# Tuning a minibinder against a CBM-cenC domain-containing protein

Target, a CBM-cenC domain-containing protein from Chloroflexota: MPPRRGGSWDLEEGFFAWQSPHEGFTAFVANGWRPLSKVYDPAAPPRLNENKYPPNIHSGERSQEISFDWRSGEAGILRTVEVVPGHRYVIEAWAKYMPSESGLALYLGLDLGGGDNFAAGSVTWYPWRDMTPNQWVATRETVRARGGRMTILLRTVHPLAADGGNKPGGNTMFDDVSVTDVGP

Starting minibinder, 68 residues: MTPEKRKLATKELDELIREFGIKSFNDLPRAVRKGQNQGLTPEEFKSDDPEERELFRRMVEIVEKYRR

Predicted structure:
């Protein structure tokens, strides 16, 4: 078989504990992925966890949970993949959006430069198009690879309320990410 | 668990949760939700509330029915 570019990840390779170097919290993140976070209040950081509850799994036995209590913030996971420059790729990811009192925003991010900084200007963010609550929904984007690497980011945002108030944001699960080479 | 069995388990779990007056996964008592995320057995699950223990046990029973 020729060498594959892109890939697919069902998050079944286990999870690892990651200690935030700046905010003093622990995240649990699918192996092969890296955490991202922006903590607005260190007393209530976002939660990143392995999930084994079957209704909150799209396939297999595990999914990536990102959850927020009453404090606003951002969290997610990212992964850099090898791609063929100039080829088009279809990126698909699945999420289950389970809101509480305030909404969460879900994004697929793509960094065609292959960087690992979610705050970089090189990241293009695509909101999840279908936000039907309590159901698994996919988002899908097609892009042309620029270099030999591309970074896929999955991000959940519990935004700051305009009045400064806090409400429980809820839960999201991510599962089943694919990056499919569809040729030049 | 196959996708078909997962769908059936999800339906039964949603019905059970509603039977307890609970609207969704996010509205489960915190201990029950955490124990389910962690895949605890009923023996591993700890709660002083007998209703929480019964709900958790019945949820695990449904999951295991469809895991076989």
């Amino acid at each position: 078989m020729p060498p594959r570019r892109g890939g697919s990840w069902d998050l079944e390779e286990g999870f690892f504990a990651w200690q935030s170097p700046h905010e003093g919290f622990t995240a649990f993140v699918a192996n092969g992925w890296r955490p991202l976070s922006k903590v607005y209040d260190p007393a209530a950081p976002p939660r990143l966890n392995e999930n084994k509850y079957p209704p909150n799994i799209h396939s297999g036995e595990r999914s990536q949970e990102i959850s927020f209590d009453w404090r606003s913030g951002e969290a997610g996971i990212l992964r850099t993949v090898e791609v063929v420059p100039g080829h088009r790729y279809v990126i698909e990811a699945w999420a289950k959006y389970m809101p509480s009192e305030s909404g969460l925003a879900l994004y697929l991010g793509l960094d065609l430069g292959g960087g690992d900084n979610f705050a970089a200007g090189s990241v293009t963010w695509y909101p999840w198009r279908d936000m039907t609550p309590n159901q698994w929904v996919a988002t899908r984007e097609t892009v042309r690879a620029r270099g030999g690497r591309m970074t896929i980011l999955l991000r959940t945002v519990h935004p700051l309320a305009a009045d400064g108030g806090n409400k429980p944001g809820g839960n999201t699960m991510f599962d089943d990410v694919s990056v499919t080479d569809v040729g030049p | 668990m196959t996708p078909e069995k997962r769908k059936l388990a999800t339906k039964e779990l949603d019905e059970l949760i509603r039977e307890f007056g609970i609207k969704s996964f996010n509205d489960l008592p915190r201990a029950v939700r955490k124990g389910q995320n962690q895949g605890l057995t009923p023996e591993e699950f700890k709660s002083d509330d007998p209703e929480e223990r019964e709900l958790f046990r019945r949820m695990v029973e449904i999951v295991e029915k469809y895991r076989r």

The site centres on the target's loop from Lys52 to Glu61, which includes Tyr53, Pro54 and Pro55. Around it lie strand residues Asn49, Glu50, Glu65, Met98 and Asn171, plus Asp69 in another loop. Every structure and outcome here is computed, with nothing measured in a lab.

All mutations are in the binder, and each mutant is compared with the working design, the best one so far.

## 1. Arg6Leu + Gln38Asp

Arg6, in helix 1, rests against the target's Pro54 and Ile57 and hydrogen-bonds to the Gly60 backbone. Gln38, in helix 2, only grazes the target's Lys52.

With this pair, the predicted interface becomes much weaker. Leu6 keeps the packing and adds Ser59, but its side chain cannot hydrogen-bond. Asp38 has no lasting contact, and the binder's Asn37 loses its backbone bond to Lys52. Either mutation could be responsible.

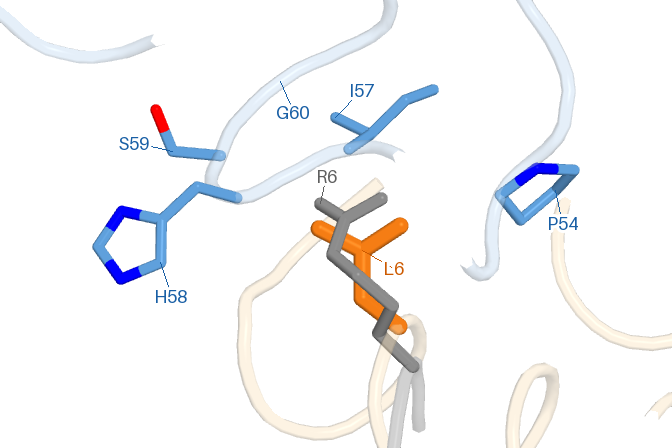
Arg6Leu near target Pro54, Ile57 and Gly60, with the old side chain gray, the new one orange and target residues blue. Throughout, dashed lines are the polar contacts of just the one model drawn; the discussion ignores those that don't recur across predictions.

## 2. Gln38Glu

This mutant changes only Gln38, at the fringe of the target's Lys52.

The substitution reduces predicted affinity. Glu38 still just brushes the lysine and forms no salt bridge. The binder's Arg33 gains one with target Asp69, so the contacts don't explain the decline.

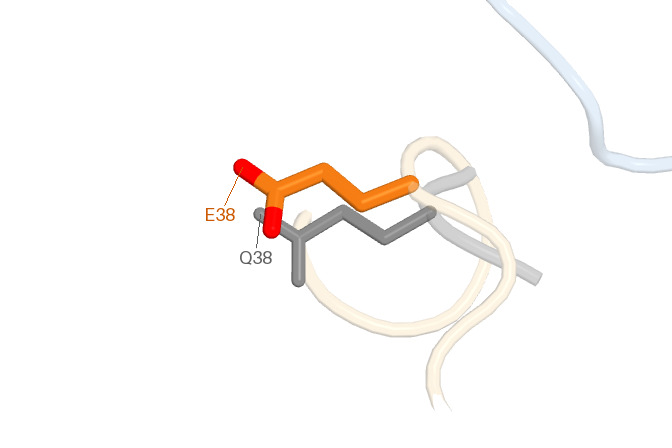
Gln38Glu, with no target residue close enough to draw.

## 3. Asn26Thr + Gln36Leu

Asn26, in a binder loop, hydrogen-bonds to the target backbone at Met98 and Pro99. Gln36, in helix 2, leans on the target's Tyr53.

Predicted affinity improves, and this becomes the working design. Thr26 keeps the Pro99 bond and packs against Met98, while Leu36 offers Tyr53 a nonpolar surface. The binder's Arg33 pairs with Asp69, and its Arg30 no longer crowds the target's like-charged Arg47. Better hydrophobic packing is a plausible cause, though neither mutation can be credited alone.

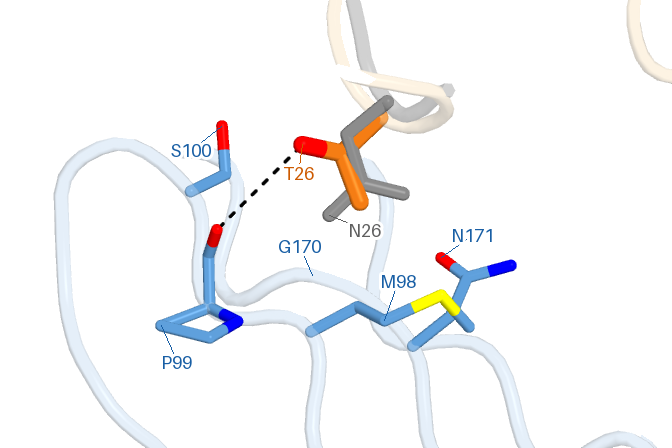
Asn26Thr beside target Met98, Pro99 and Asn171.

## 4. Leu13Met

Leu13, in helix 1, touches both Tyr53 and Pro55 of the target.

Under Leu13Met, the modelled interface becomes far weaker. Methionine holds on to Tyr53 but loses Pro55. Leucine's branched tip probably fits both rings in a way an unbranched chain cannot.

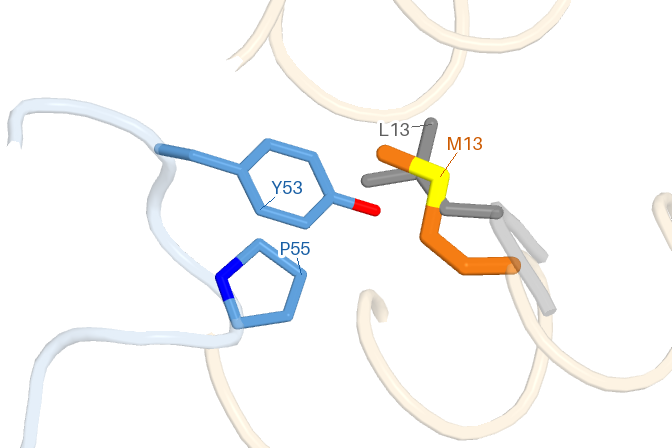
Leu13Met with target Tyr53 and Pro55.

## 5. Arg6Gln

Here Arg6 changes alone, from its place against the target's Pro54, Ile57 and Gly60.

The substitution sharply reduces predicted affinity. Gln6 hydrogen-bonds to the Pro54 and Ile57 backbone, but the packing and the Gly60 bond go. The binder's Met1 and Arg67 also lose their links to target Glu61. Arginine seems to suit this loop by combining a long stalk for packing with a tip that donates hydrogen bonds.

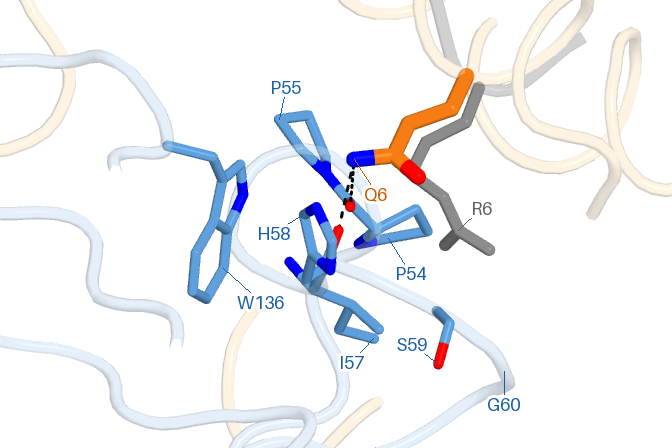
Arg6Gln along the target loop from Pro54 to Gly60.

## 6. Arg6Leu + Arg30Leu

Arg6 lies along the target's Pro54 loop, and Arg30, in helix 2, now has a salt bridge to the target's Asp69.

Predicted affinity is compromised. The binder shifts, with Leu6 moving onto Pro55 and Leu30 only skimming Arg47 and Asp69. Binder Met1 loses its Glu61 bond, Thr10 leaves Pro55, and Arg33 ends up near the positive Arg47. Removing polar anchors probably hurts, but the two mutations' shares are unclear.

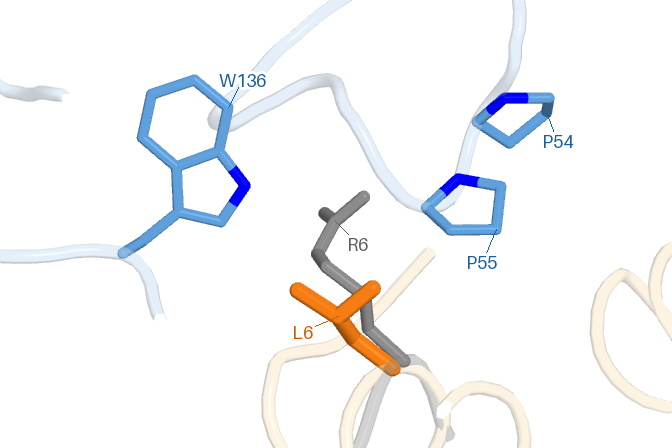
Arg6Leu near target Pro54, Pro55 and Trp136, with the old binder laid onto the new pose.

## 7. Asn37Arg

Asn37, in helix 2, hydrogen-bonds to the target's Glu65 and pairs backbone to backbone with Lys52.

Under Asn37Arg, the predicted interface becomes stronger, and the mutation is carried forward. Arg37 keeps the backbone bond, forms a salt bridge with Glu65, hydrogen-bonds to Asn49 and lies against Asn49 and Glu50. Its reach and positive charge likely suit this acidic stretch of strands.

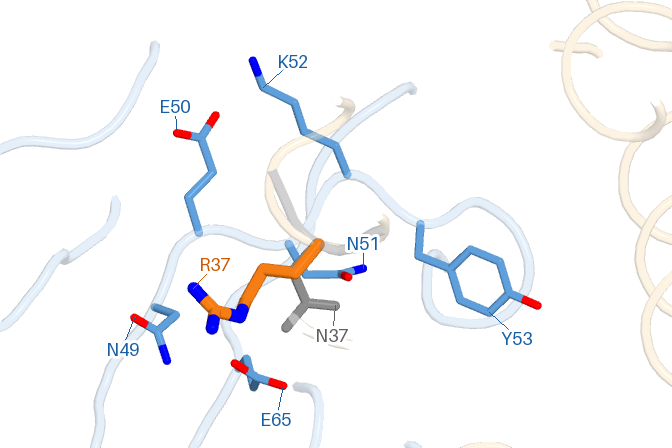
Asn37Arg among target Asn49, Glu50, Lys52 and Glu65.

## 8. Arg37Trp + Met59Leu

Arg37 engages the target's Asn49, Glu50, Lys52 and Glu65. Met59, in helix 3, sits against the target's Tyr53.

Together the substitutions greatly reduce computed affinity. Trp37 retains the backbone bond and rests on Asn51 and Glu65, but cannot make the salt bridge. The shorter Leu59 has no stable hold on the target. Both losses may contribute.

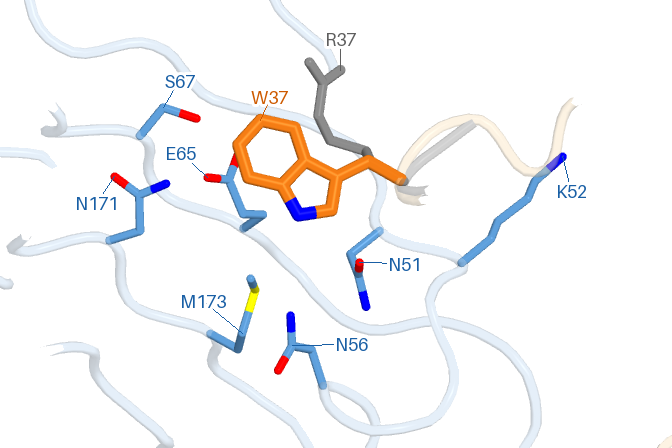
Arg37Trp near target Asn51, Lys52 and Glu65.

## 9. Thr26Val + Phe56His

Thr26 nestles against the target's Met98. Phe56, in helix 3, makes no consistent contact with the target.

Predicted affinity improves, so both mutations join the working design. Val26, which has a methyl in place of threonine's hydroxyl, packs against Asn171 as well as Met98. His56 stays out of the interface. Valine's extra packing is the visible explanation, but an indirect effect of His56 can't be excluded.

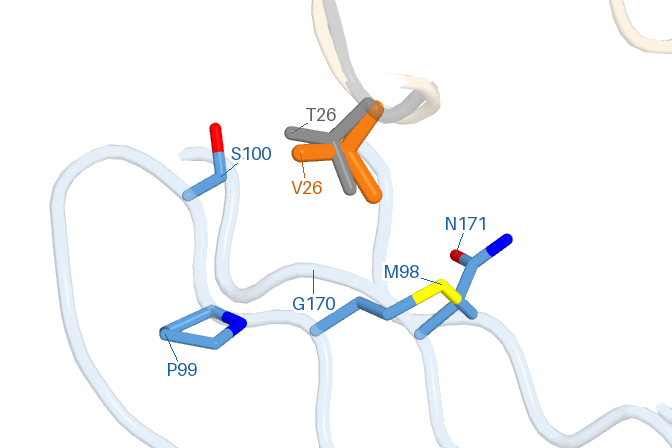
Thr26Val beside target Met98, Pro99 and Asn171.

## 10. Arg33Glu + Leu36Ile

In helix 2, Arg33 forms a salt bridge with the target's Asp69, and Leu36 covers part of its Tyr53.

With these mutations, the modelled interface becomes much weaker. Ile36 still meets Tyr53, but Glu33 gives up the bridge and puts a negative charge near Glu65. The binder's Arg6 also loses a hydrogen bond to the Pro54 backbone. Charge reversal is the likelier cause, though it isn't isolated here.

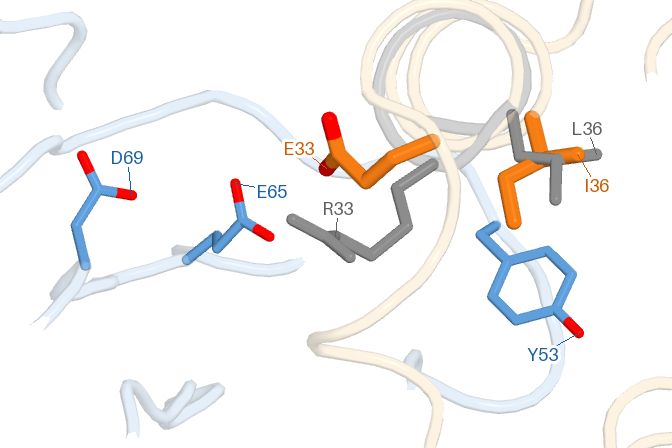
Arg33Glu + Leu36Ile with target Tyr53, Glu65 and Asp69.

## 11. Leu13Val + Met59Trp

Leu13 and Met59 both touch the target's Tyr53, and Leu13 also reaches Pro55.

The substitutions drastically reduce predicted affinity. The binder can no longer be placed reliably, so there are no new contacts to interpret. Shrinking one side chain while enlarging the other may spoil the fit around Tyr53.

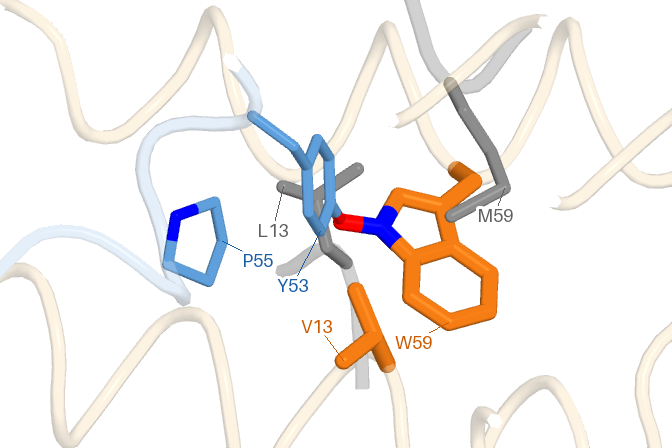
Leu13Val + Met59Trp with target Tyr53 and Pro55.

## 12. Arg30Tyr + Leu36Gln

Arg30 pairs with the target's Asp69, while Leu36 lies against its Tyr53.

Predicted affinity is compromised. Tyr30 finds no lasting partner, and Gln36, the starting residue, still touches Tyr53. The lost salt bridge, the more polar neighbour for the ring, or both could account for this.

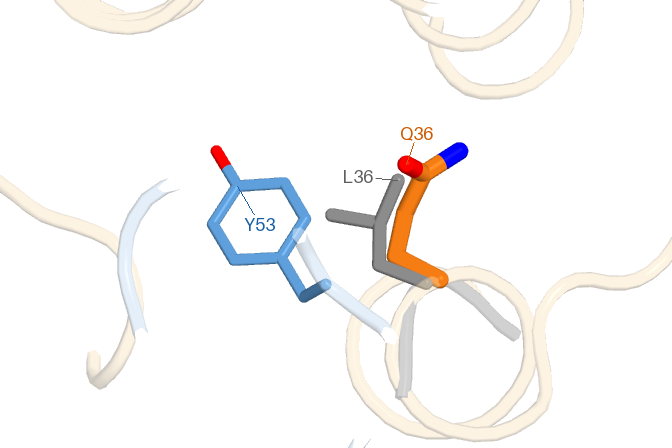
Leu36Gln against target Tyr53.

## 13. Arg33Ile + Arg67Phe

Both arginines form salt bridges with the target, Arg33 to Asp69 and Arg67, in helix 3, to Glu61.

Under this pair, the predicted interface becomes far weaker. Ile33 falls out of contact, and Phe67 settles on Pro54 and Pro55 as the binder shifts. Binder Met1 loses Pro54 and Glu61, and Arg6 loses its Pro54 bond. The new packing apparently cannot replace the lost charge pairs and hydrogen bonds.

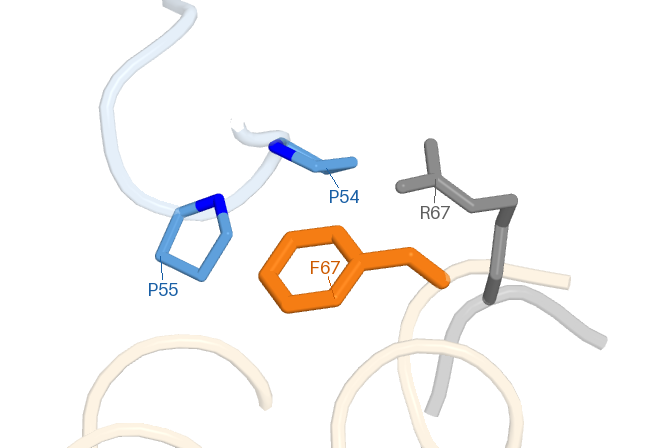
Arg67Phe by target Pro54 and Pro55, with the old binder laid onto the new pose.

## 14. Arg33Tyr

This time Arg33, partner of the target's Asp69, changes alone.

The substitution strongly reduces expected affinity. Tyr33 packs against Glu65 and hydrogen-bonds to it, while the binder's Val26 loses Asn171 and Arg37 trades Glu50 for Asn51. Since glutamate and isoleucine also appear in poorer mutants, this position probably needs its positive charge.

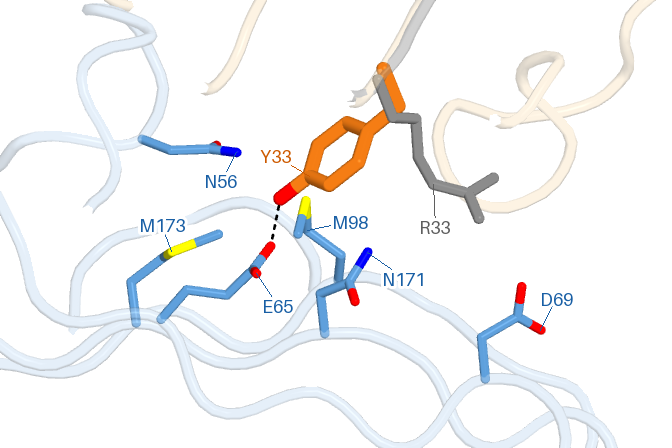
Arg33Tyr near target Glu65, Asp69 and Asn171.

## 15. Arg37Asp

Arg37 bridges to the target's Glu65, reaches Asn49 and Glu50, and shares a backbone bond with Lys52.

Predicted affinity is severely compromised. Asp37 keeps the backbone bond and hydrogen-bonds to Asn51 and Asn56, but now sets a negative charge beside Glu65. The binder's Val26 also loses Asn171. Repulsion in place of a salt bridge likely outweighs the new bonds.

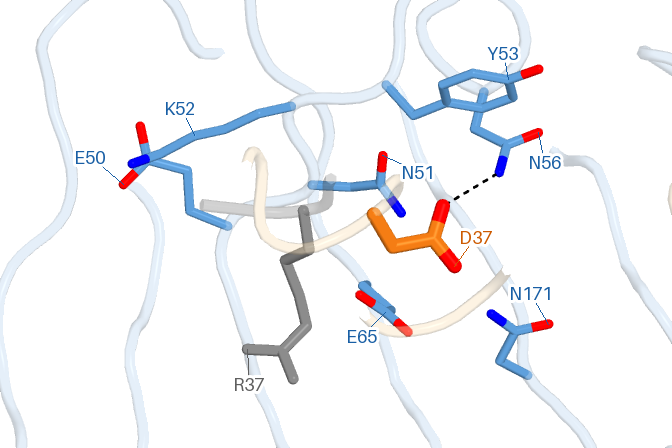
Arg37Asp among target Asn51, Lys52, Asn56 and Glu65.

## What this target wants from a binder

The best design is mutant 9, which differs from the start by Asn26Val + Gln36Leu + Asn37Arg + Phe56His. It has a confidently modelled interface and is predicted to bind far better than the start.

Final sequence: MTPEKRKLATKELDELIREFGIKSFVDLPRAVRKGLRQGLTPEEFKSDDPEERELHRRMVEIVEKYRR

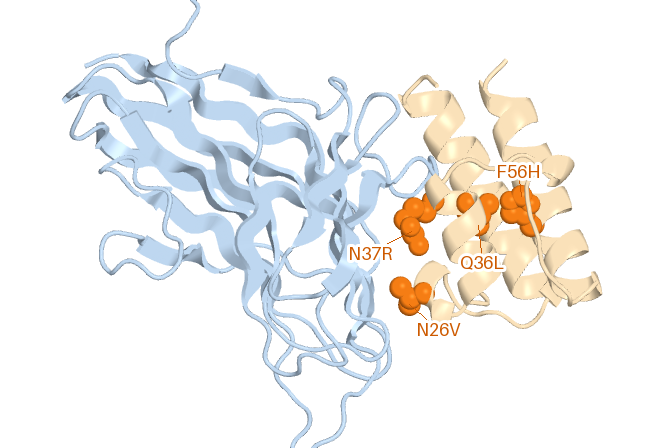
The final complex, with the target pale blue, the binder pale orange and the side chains that differ from the start as orange spheres.

The predictions favor a well-fitted nonpolar surface around the target's Tyr53, Pro54 and Pro55. The binder supplies it through Leu13, Leu36 and Met59, supported by Met1, Thr10, Phe25 and Val63. Shape matters, as even methionine falls short at position 13. A small branched residue at binder position 26 appears to suit the target's Met98 and Asn171.

Around that core, the predictions favor arginines on the binder: Arg37 for the target's Glu65, Arg33 and Arg30 for Asp69, Arg67 for Glu61, and Arg6 for the loop from Pro54 to Gly60. The evidence is clearest at 6, 33 and 37, since 30 and 67 change only in pairs.

The predictions argue against acidic residues at binder positions 33, 37 and 38, against trading the arginines for neutral side chains, and against reshaping Leu13 or, less certainly, Met59.